The site on this DUF4248 domain-containing protein from Bacteroidales posed a problem of mixed chemistry. Its helices and loops placed aromatic and aliphatic side chains among charged groups and exposed backbone, so an antibody Fv had to cover nonpolar surface without stranding polar atoms. All structures and binding effects described here were computed, and none was checked by experiment.

Target sequence: MKTSEEDNEFQCRTYGKSELAQLYCPNIEAKTAVAKLNQWIALNPGLKEGLEDKGLRHCAKQYTPAQVRLIVNALGEP

Starting Fv: VH: EVQLQQSGPELEKPGASVKISCKASGYTFTSSSMNWVKQSNGKSLEWIGNIDLFFDRISYNQKFKGRATLTVDKSSSTAYMQLKSLTSEDSAVYYCARGRQPPSGLDYWGQGTTLTVSS VL: DIQMTQSPASLSASVGETVTITCRASKNIYNKLAWYQQKQGKSPQLLVYNADNLEEGVPSRFSGSGSGTQFSLKINSLQPEDFGSYYCQHQDLFRGTFGGGTKLEIK

Co-folded model of the target and the binder:
């Protein structure tokens, strides 16, 4: 494929929770994808605490760039 | 204990297809990924792709996309790698390997399956 | 589209020496790098995950370091059982690019 696909590199920017989760789980509906990503976050030692230290609230609908960076450090880029 | 048991050696002709199996035991099969790796003539390793059973996603190395097909049978905890349109360059040892959770790394490897493609 | 450049391709060293193998990624791979040892006729074995964590059972004379694009595997006080091939790999959930490998010959 052409250079346009290479131009779509992942960036650590603000993402909606379902937006990011569906990058990891592209064949899964949004609600289920968010649940799977949340399970992974909970199972990684220190990741949930690190996200909270970076300002994550339980009702948040988005991840900040700093929070996205923590997630991709644990999982790798989507 | 985690074990990955691969099917035995394969001898094929150019143009044929082959399907190699990898039976997993000793862990929850659906909680991890199964990876496939090619090693030709004891040289560098090439990642073919994986099937991640937790995220329900199949990913391929671009070199193998269209020729390799990764599948699983969850009821028997068995992963499969099919390679079609074989050439002599496909002669290699093929491994299955479990992805570590969390990444990185392939923490358990099968014993390898030797594929010989000759006319 | 990540390439892993591993060096050196081959290395000879004596027992007791310290050796270092390096690996460079073409893009930031965070700490998602693994090191493997492969002895002749055997499957690869994981030595290091997440760039600097030793897999259980791996002797402490092995150490990994690096992040981002530059990584190293160091073997202190080389032992006869350490000969074989070593590979780095960028591995995350969905990608798995290997370096070209290093053949380590002792003596």
């Amino acid at each position: 494929m052409k250079t346009s696909e290479e131009d779509n590199e992942f960036q650590c920017r603000t993402y909606g929770k379902s937006e990011l989760a569906q990058l990891y789980c592209p064949n899964i509906e949004a609600k289920t994808a968010v649940a799977k990503l949340n399970q992974w976050i909970a199972l990684n030692p220190g990741l949930k605490e690190g996200l909270e230290d970076k300002g994550l609230r339980h009702c948040a609908k988005q991840y900040t760039p700093a929070q996205v960076r923590l997630i991709v450090n644990a999982l790798g880029e989507p | 204990e985690v074990q990955l048991q691969q099917s035995g050696p394969e001898l094929e002709k150019p143009g044929a297809s082959v399907k190699i199996s990898c039976k997993a035991s000793g862990y929850t099969f659906t909680s991890s990924s199964m990876n496939w790796v090619k090693q030709s003539n004891g040289k560098s390793l090439e990642w073919i792709g994986n099937i991640d059973l937790f995220f329900d996603r199949i990913s391929y190395n671009q070199k193998f996309k269209g020729r390799a097909t990764l599948t699983v049978d969850k009821s028997s905890s068995t992963a499969y790698m099919q390679l079609k349109s074989l050439t002599s360059e496909d002669s290699a040892v093929y491994y299955c390997a479990r992805g570590r959770q969390p990444p990185s790394g392939l923490d358990y490897w099968g014993q390898g399956t030797t594929l010989t493609v000759s006319s | 589209d990540i390439q892993m450049t591993q060096s050196p391709a081959s290395l000879s060293a004596s027992v007791g020496e310290t050796v270092t193998i390096t690996c460079r990624a073409s893009k930031n791979i965070y700490n998602k790098l693994a090191w493997y040892q492969q002895k002749q006729g055997k499957s690869p074995q994981l030595l290091v995950y997440n760039a600097d964590n030793l897999e259980e059972g791996v002797p402490s004379r092995f150490s990994g370091s690096g992040s981002g694009t530059q990584f190293s595997l160091k073997i202190n006080s080389l032992q006869p059982e350490d000969f074989g091939s070593y590979y780095c790999q960028h591995q995350d959930l969905f990608r798995g690019t290997f370096g070209g490998g290093t053949k380590l010959e002792i003596k």

Numbering is sequential along each chain. Antibody residues are marked HC (heavy chain) or LC (light chain), and unmarked residues belong to the target. Each mutant was compared with the baseline, the best design up to that point.

## Mutant 1

The first mutant combined HC Phe55Trp/Pro102Lys with LC Leu93Trp/Phe94Leu. HC Phe55, in CDR-H2, had rested on Tyr24, Cys25 and Trp40, and HC Pro102, in CDR-H3, on Trp40 and Asn44. In CDR-L3, LC Leu93 and Phe94 both met Tyr24, reaching Leu75 and Pro78 respectively. The set was predicted to be very harmful. No reliable binding orientation emerged, so the cause could not be traced.

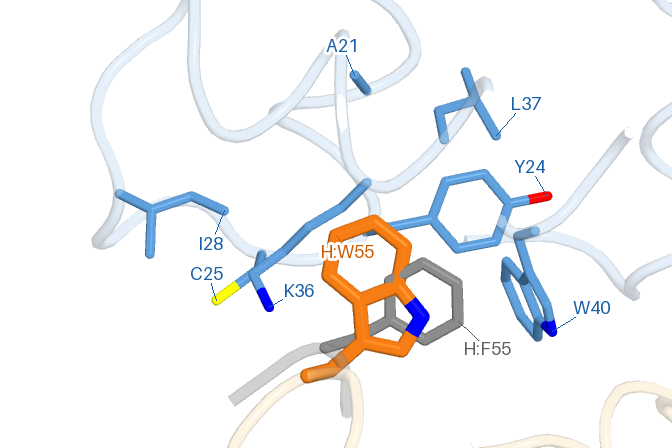
HC Phe55Trp near Tyr24, Cys25 and Trp40, with the old side chain gray, the new one orange and target residues blue. Each close-up shows one of several predicted models, with close polar atoms joined by dashes; a bond that most other predictions lack is treated as absent in the text.

## Mutant 2

HC Phe55Leu/Pro103Ser was joined by LC Tyr30Trp/Lys32Arg. HC Pro103 had touched Leu75. In CDR-L1, LC Tyr30 had contacted Val72 and Glu77, while LC Lys32 hydrogen-bonded to the backbone of Asn73 and Ala74. These changes were predicted to be severely harmful. HC Leu55 lost Tyr24, HC Ser103 made no lasting contact, and LC Trp30 moved to Arg69 and Asn73. Reduced nonpolar coverage may have contributed.

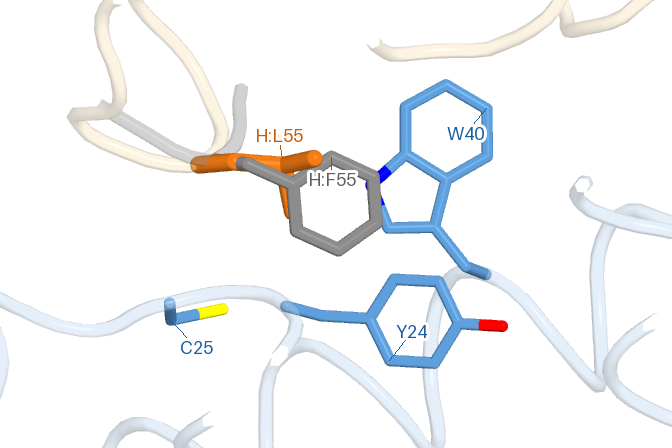
HC Phe55Leu with Tyr24, Cys25 and Trp40.

## Mutant 3

HC Phe55Ile/Pro102Met replaced a pair of residues that both lay against Trp40. The prediction was harmful. The Fv shifted, HC Ile55 exchanged Tyr24 for Lys36, and HC Met102 left Trp40 and Asn44 for Leu75. Hydrophobicity alone apparently could not substitute for the shapes of the original rings.

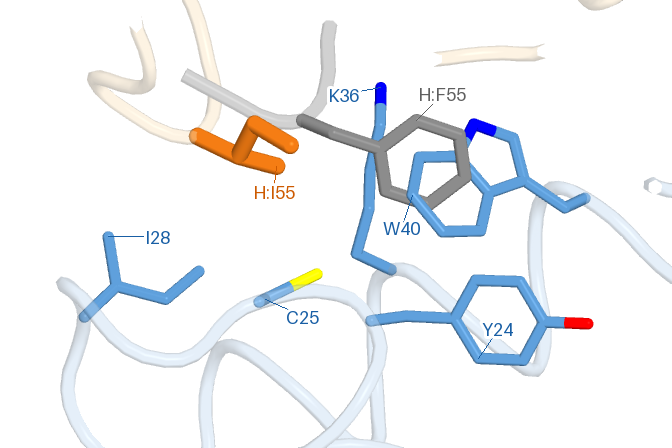
HC Phe55Ile among Tyr24, Cys25, Ile28, Lys36 and Trp40.

## Mutant 4

HC Phe55Trp/Pro102Tyr and LC Leu93Val/Arg95Leu altered both flanks of the site. Besides the packing already described, LC Arg95 had hydrogen-bonded to the backbone of Glu77 and Pro78. The combination was predicted to be harmless but no improvement, and the baseline stood. HC Trp55 kept the original contacts and added Lys36, Leu37 and Leu75, while HC Tyr102 reached Leu43 and Pro45. LC Val93 lost Tyr24 and LC Leu95 disengaged, perhaps cancelling these gains.

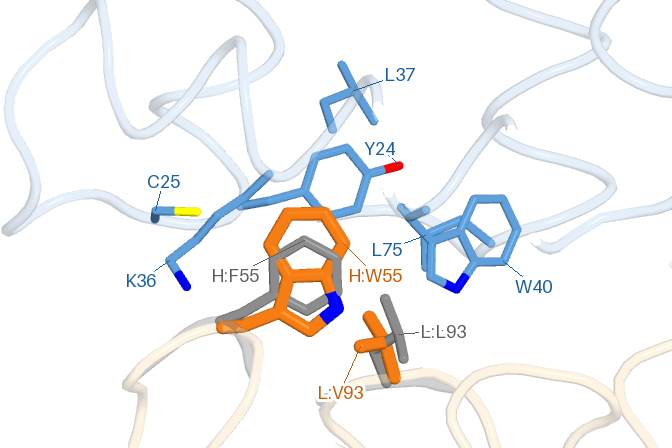
HC Phe55Trp and LC Leu93Val with Tyr24, Trp40, Leu75 and neighbouring target residues.

## Mutant 5

HC Phe55His accompanied LC Lys27Arg/Asp92Asn/Phe94Ala. LC Lys27 had formed a salt bridge with Glu9, LC Asp92 had touched Gly76, and both phenylalanines had packed against Tyr24. The mutant was predicted to be highly harmful, and its placement on the target was uncertain. Removing both phenyl rings from Tyr24 was a plausible but unconfirmed cause.

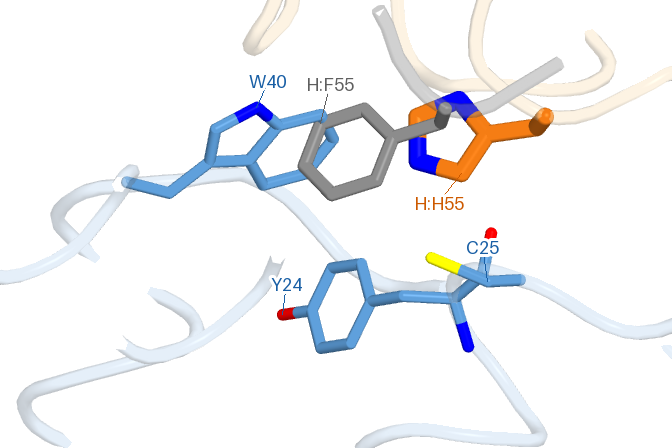
HC Phe55His beside Tyr24, Cys25 and Trp40.

## Mutant 6

HC Pro103Thr and LC Lys32Arg changed the residues facing Leu75 and the Asn73–Ala74 backbone, respectively. Together they were predicted to be helpful, and this mutant became the baseline. HC Thr103 retained Leu75 and hydrogen-bonded to the Ala74 backbone, a pairing suited to its methyl and hydroxyl groups. LC Arg32 formed a salt bridge with Glu77, while LC Tyr30 turned toward Arg69. Either substitution could have supplied the benefit, although the same arginine had not rescued mutant 2.

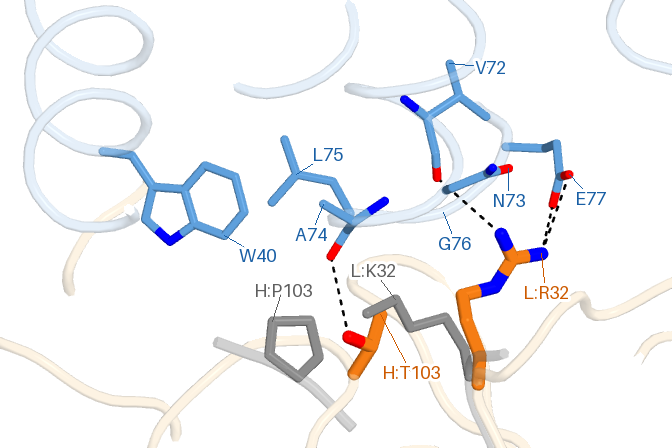
LC Lys32Arg and HC Pro103Thr with Trp40 and the stretch from Val72 to Glu77.

## Mutant 7

HC Gln101Phe was paired with LC Leu93Gln. In the baseline, HC Gln101 hydrogen-bonded to Trp40, and LC Leu93 packed on Tyr24 while bonding backbone to backbone with Leu75. Predicted to be helpful, the pair was carried forward. In a shifted pose, HC Phe101 covered Trp40 and Leu43, and LC Gln93 packed on Leu75 with the backbone bond intact. HC Pro102 gained Leu43 and Asn44 and HC Asp56 bonded to Asn27, although HC Thr103 lost its contacts. Better burial of the nonpolar helix face was a likely contributor.

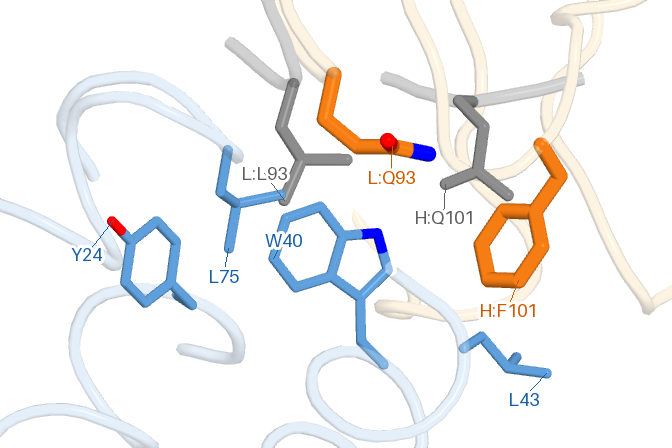
LC Leu93Gln and HC Gln101Phe with Tyr24, Trp40, Leu43 and Leu75.

## Mutant 8

HC Ser31Asn/Arg100Lys concerned CDR-H1 and CDR-H3 residues with no consistent target contact. The pair was predicted to be harmful. Neither new residue engaged the target, yet HC Phe55 lost Tyr24 and HC Pro102 lost Leu43, suggesting an indirect effect on loop position.

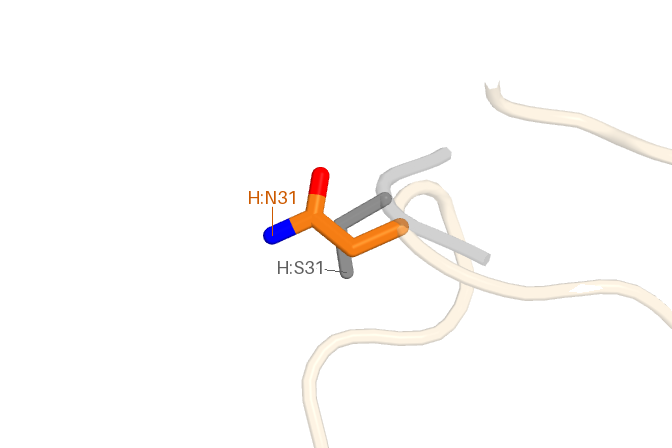
HC Ser31Asn, with no target residue near enough to be drawn.

## Mutant 9

In HC Phe54Leu/Gly105Pro, the glycine had no stable contact, whereas HC Phe54 had lain along Lys36, Gln39 and Trp40 and hydrogen-bonded to Lys36 through its backbone. The predicted effect was strongly harmful. HC Leu54 kept only Trp40. Leucine may have covered too little of the helix, and proline may have distorted CDR-H3.

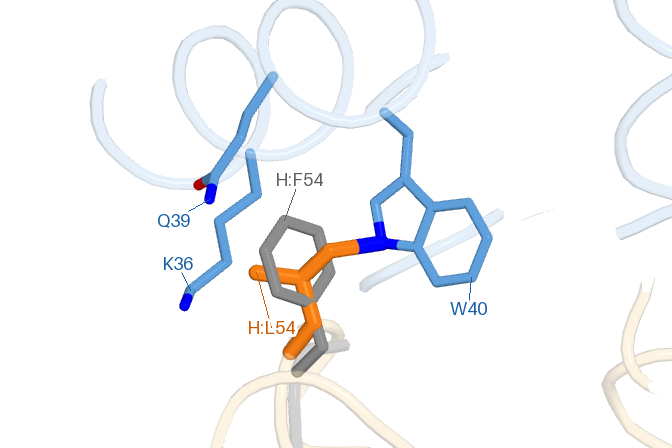
HC Phe54Leu with Lys36, Gln39 and Trp40.

## Mutant 10

LC Asn31His/Phe94Val replaced an asparagine that grazed Asn73 and a ring now seated on Tyr24 and Leu75. This pairing was predicted to be harmful. LC His31 made no persistent contact, LC Val94 only brushed Glu77, and LC Gln93 lost its backbone bond to Leu75. Valine was probably too short to fill the ring's place.

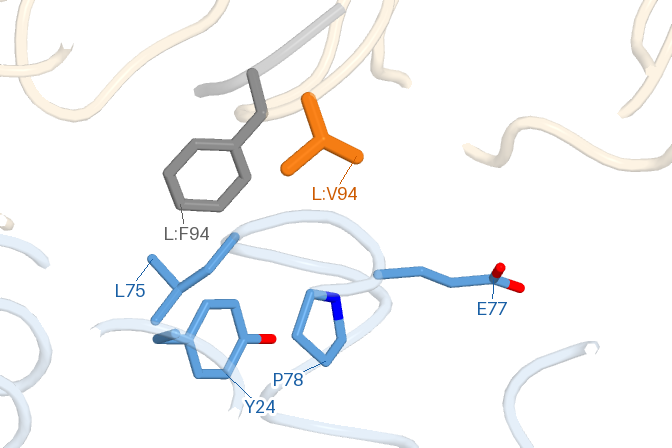
LC Phe94Val with Tyr24, Leu75, Glu77 and Pro78.

## Mutant 11

HC Phe55Met/Ile58Trp altered a ring spanning Tyr24, Cys25, Trp40 and Leu75, along with an isoleucine that did not engage the target. The substitutions were predicted to be very harmful. HC Met55 held only Cys25 and Trp40, HC Trp58 scarcely reached Lys2, and LC Arg32 lost backbone bonds to Val72 and Asn73. Like leucine and isoleucine, methionine seemed unable to bridge to Tyr24.

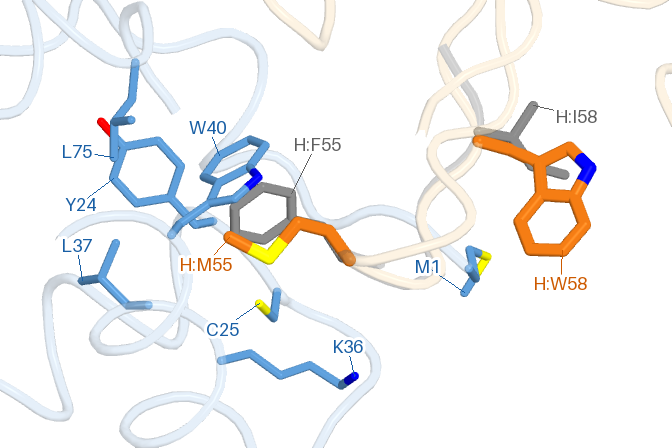
HC Phe55Met/Ile58Trp with target residues including Met1, Tyr24, Trp40 and Leu75.

## Mutant 12

HC Ile58Arg was combined with LC Tyr30Arg. The isoleucine had no regular partner, while the tyrosine packed against and hydrogen-bonded to Asn73. A strongly harmful effect was predicted. No dependable pose was obtained, leaving the role of the added positive charges unexplained.

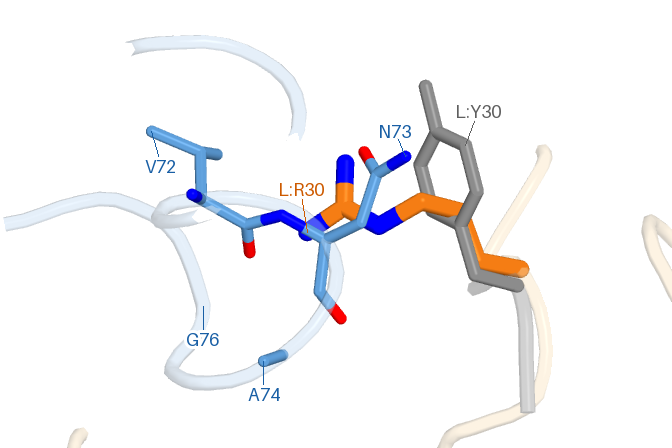
LC Tyr30Arg laid onto the baseline pose, near Val72, Asn73, Ala74 and Gly76.

## Mutant 13

HC Ser31Asn/Asp52Asn/Arg100Lys was combined with LC Tyr30Ser. Of the original residues, only the tyrosine had held the target, at Asn73. The set was predicted to be helpful and became the baseline. LC Ser30 still touched Asn73, but HC Phe54 lost Trp40 and LC Gln93 lost its backbone bond, so the contacts did not explain the gain. Because HC Ser31Asn/Arg100Lys alone had been unfavourable, the benefit presumably depended on HC Asp52Asn, LC Tyr30Ser or both.

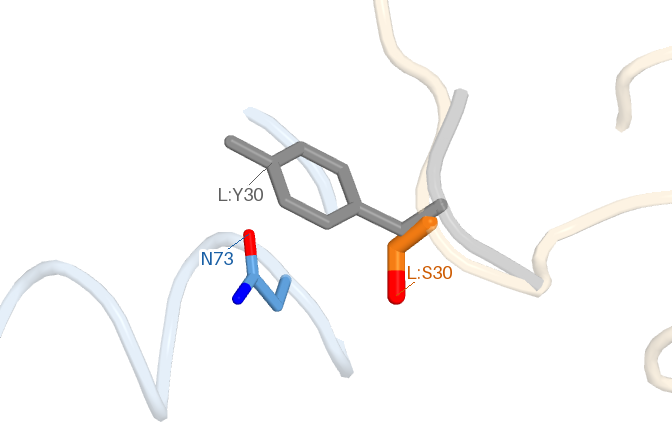
LC Tyr30Ser beside Asn73.

## Mutant 14

HC Phe54His/Phe55Ile replaced adjacent rings, the first on Lys36 and Gln39 and the second on Tyr24, Cys25, Trp40 and Leu75. The change was predicted to be severely harmful. HC His54 kept its backbone bond to Lys36 but no longer packed there, and HC Ile55 lost Tyr24 and Leu75. HC Asp56 also released Asn27 and Ile28, suggesting that the rings had helped seat the whole loop.

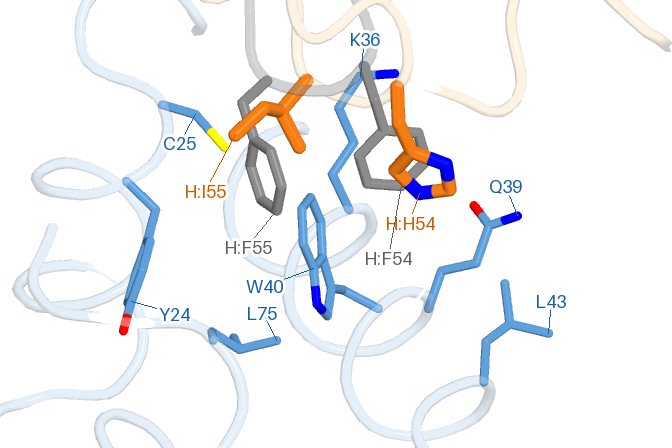
HC Phe54His/Phe55Ile with Tyr24, Cys25, Lys36, Gln39, Trp40, Leu43 and Leu75.

## Mutant 15

HC Phe54Leu/Phe101Glu exchanged the rings facing Lys36 and Gln39 on one side and Trp40 and Leu43 on the other. This was predicted to be highly harmful. HC Leu54 retained the backbone bond but packed only on Trp40, which HC Glu101 hardly reached. A carboxylate was probably ill suited to that nonpolar patch.

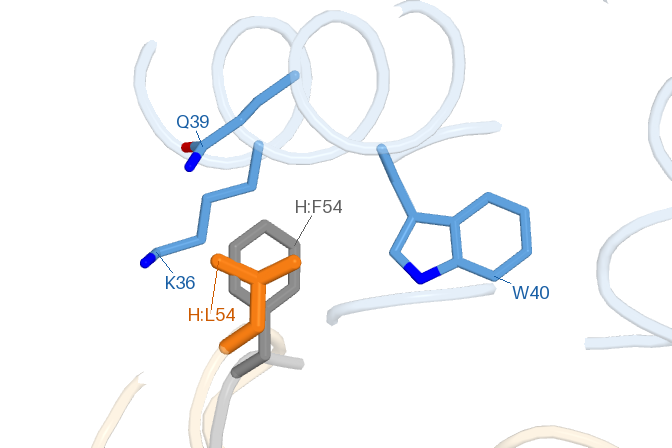
HC Phe54Leu near Lys36, Gln39 and Trp40.

## The resulting design

Mutant 13 was the best overall, carrying HC Ser31Asn/Asp52Asn/Arg100Lys/Gln101Phe/Pro103Thr and LC Tyr30Ser/Lys32Arg/Leu93Gln. It was predicted to bind far better than the starting Fv, with a confidently modelled interface.

Final Fv: VH: EVQLQQSGPELEKPGASVKISCKASGYTFTNSSMNWVKQSNGKSLEWIGNINLFFDRISYNQKFKGRATLTVDKSSSTAYMQLKSLTSEDSAVYYCARGKFPTSGLDYWGQGTTLTVSS VL: DIQMTQSPASLSASVGETVTITCRASKNISNRLAWYQQKQGKSPQLLVYNADNLEEGVPSRFSGSGSGTQFSLKINSLQPEDFGSYYCQHQDQFRGTFGGGTKLEIK

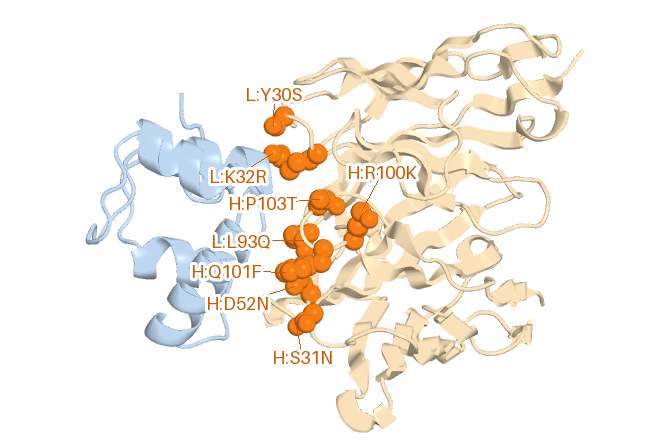
The final complex, with the target pale blue, the Fv pale orange and side chains differing from the start as orange spheres.

## What the target favoured

The predictions favoured rings over the nonpolar centre of the site: HC Phe55 across Tyr24, Cys25, Trp40 and Leu75, HC Phe101 and Pro102 on Trp40 and Leu43, LC Phe94 on Tyr24 and Leu75, and HC Phe54 along Lys36 and Gln39. Tryptophan at HC 55 was tolerated in one combination but not in another.

Around this centre, the models favoured arginines donating hydrogen bonds to the target backbone: HC Arg57 to Leu23 and Tyr24, LC Arg32 (no longer paired with Glu77) to Val72 and Asn73, and LC Arg95 to Glu77. LC Lys27 complemented Glu9, and small or polar side chains sufficed at LC 30 and 93.

The predictions argued against aliphatic residues or histidine at HC 54 and 55, smaller side chains at LC 94, an acid at HC 101, and tryptophan or arginine at HC 58 or LC 30. Since every substitution was made alongside others, these preferences remained inferences from combinations.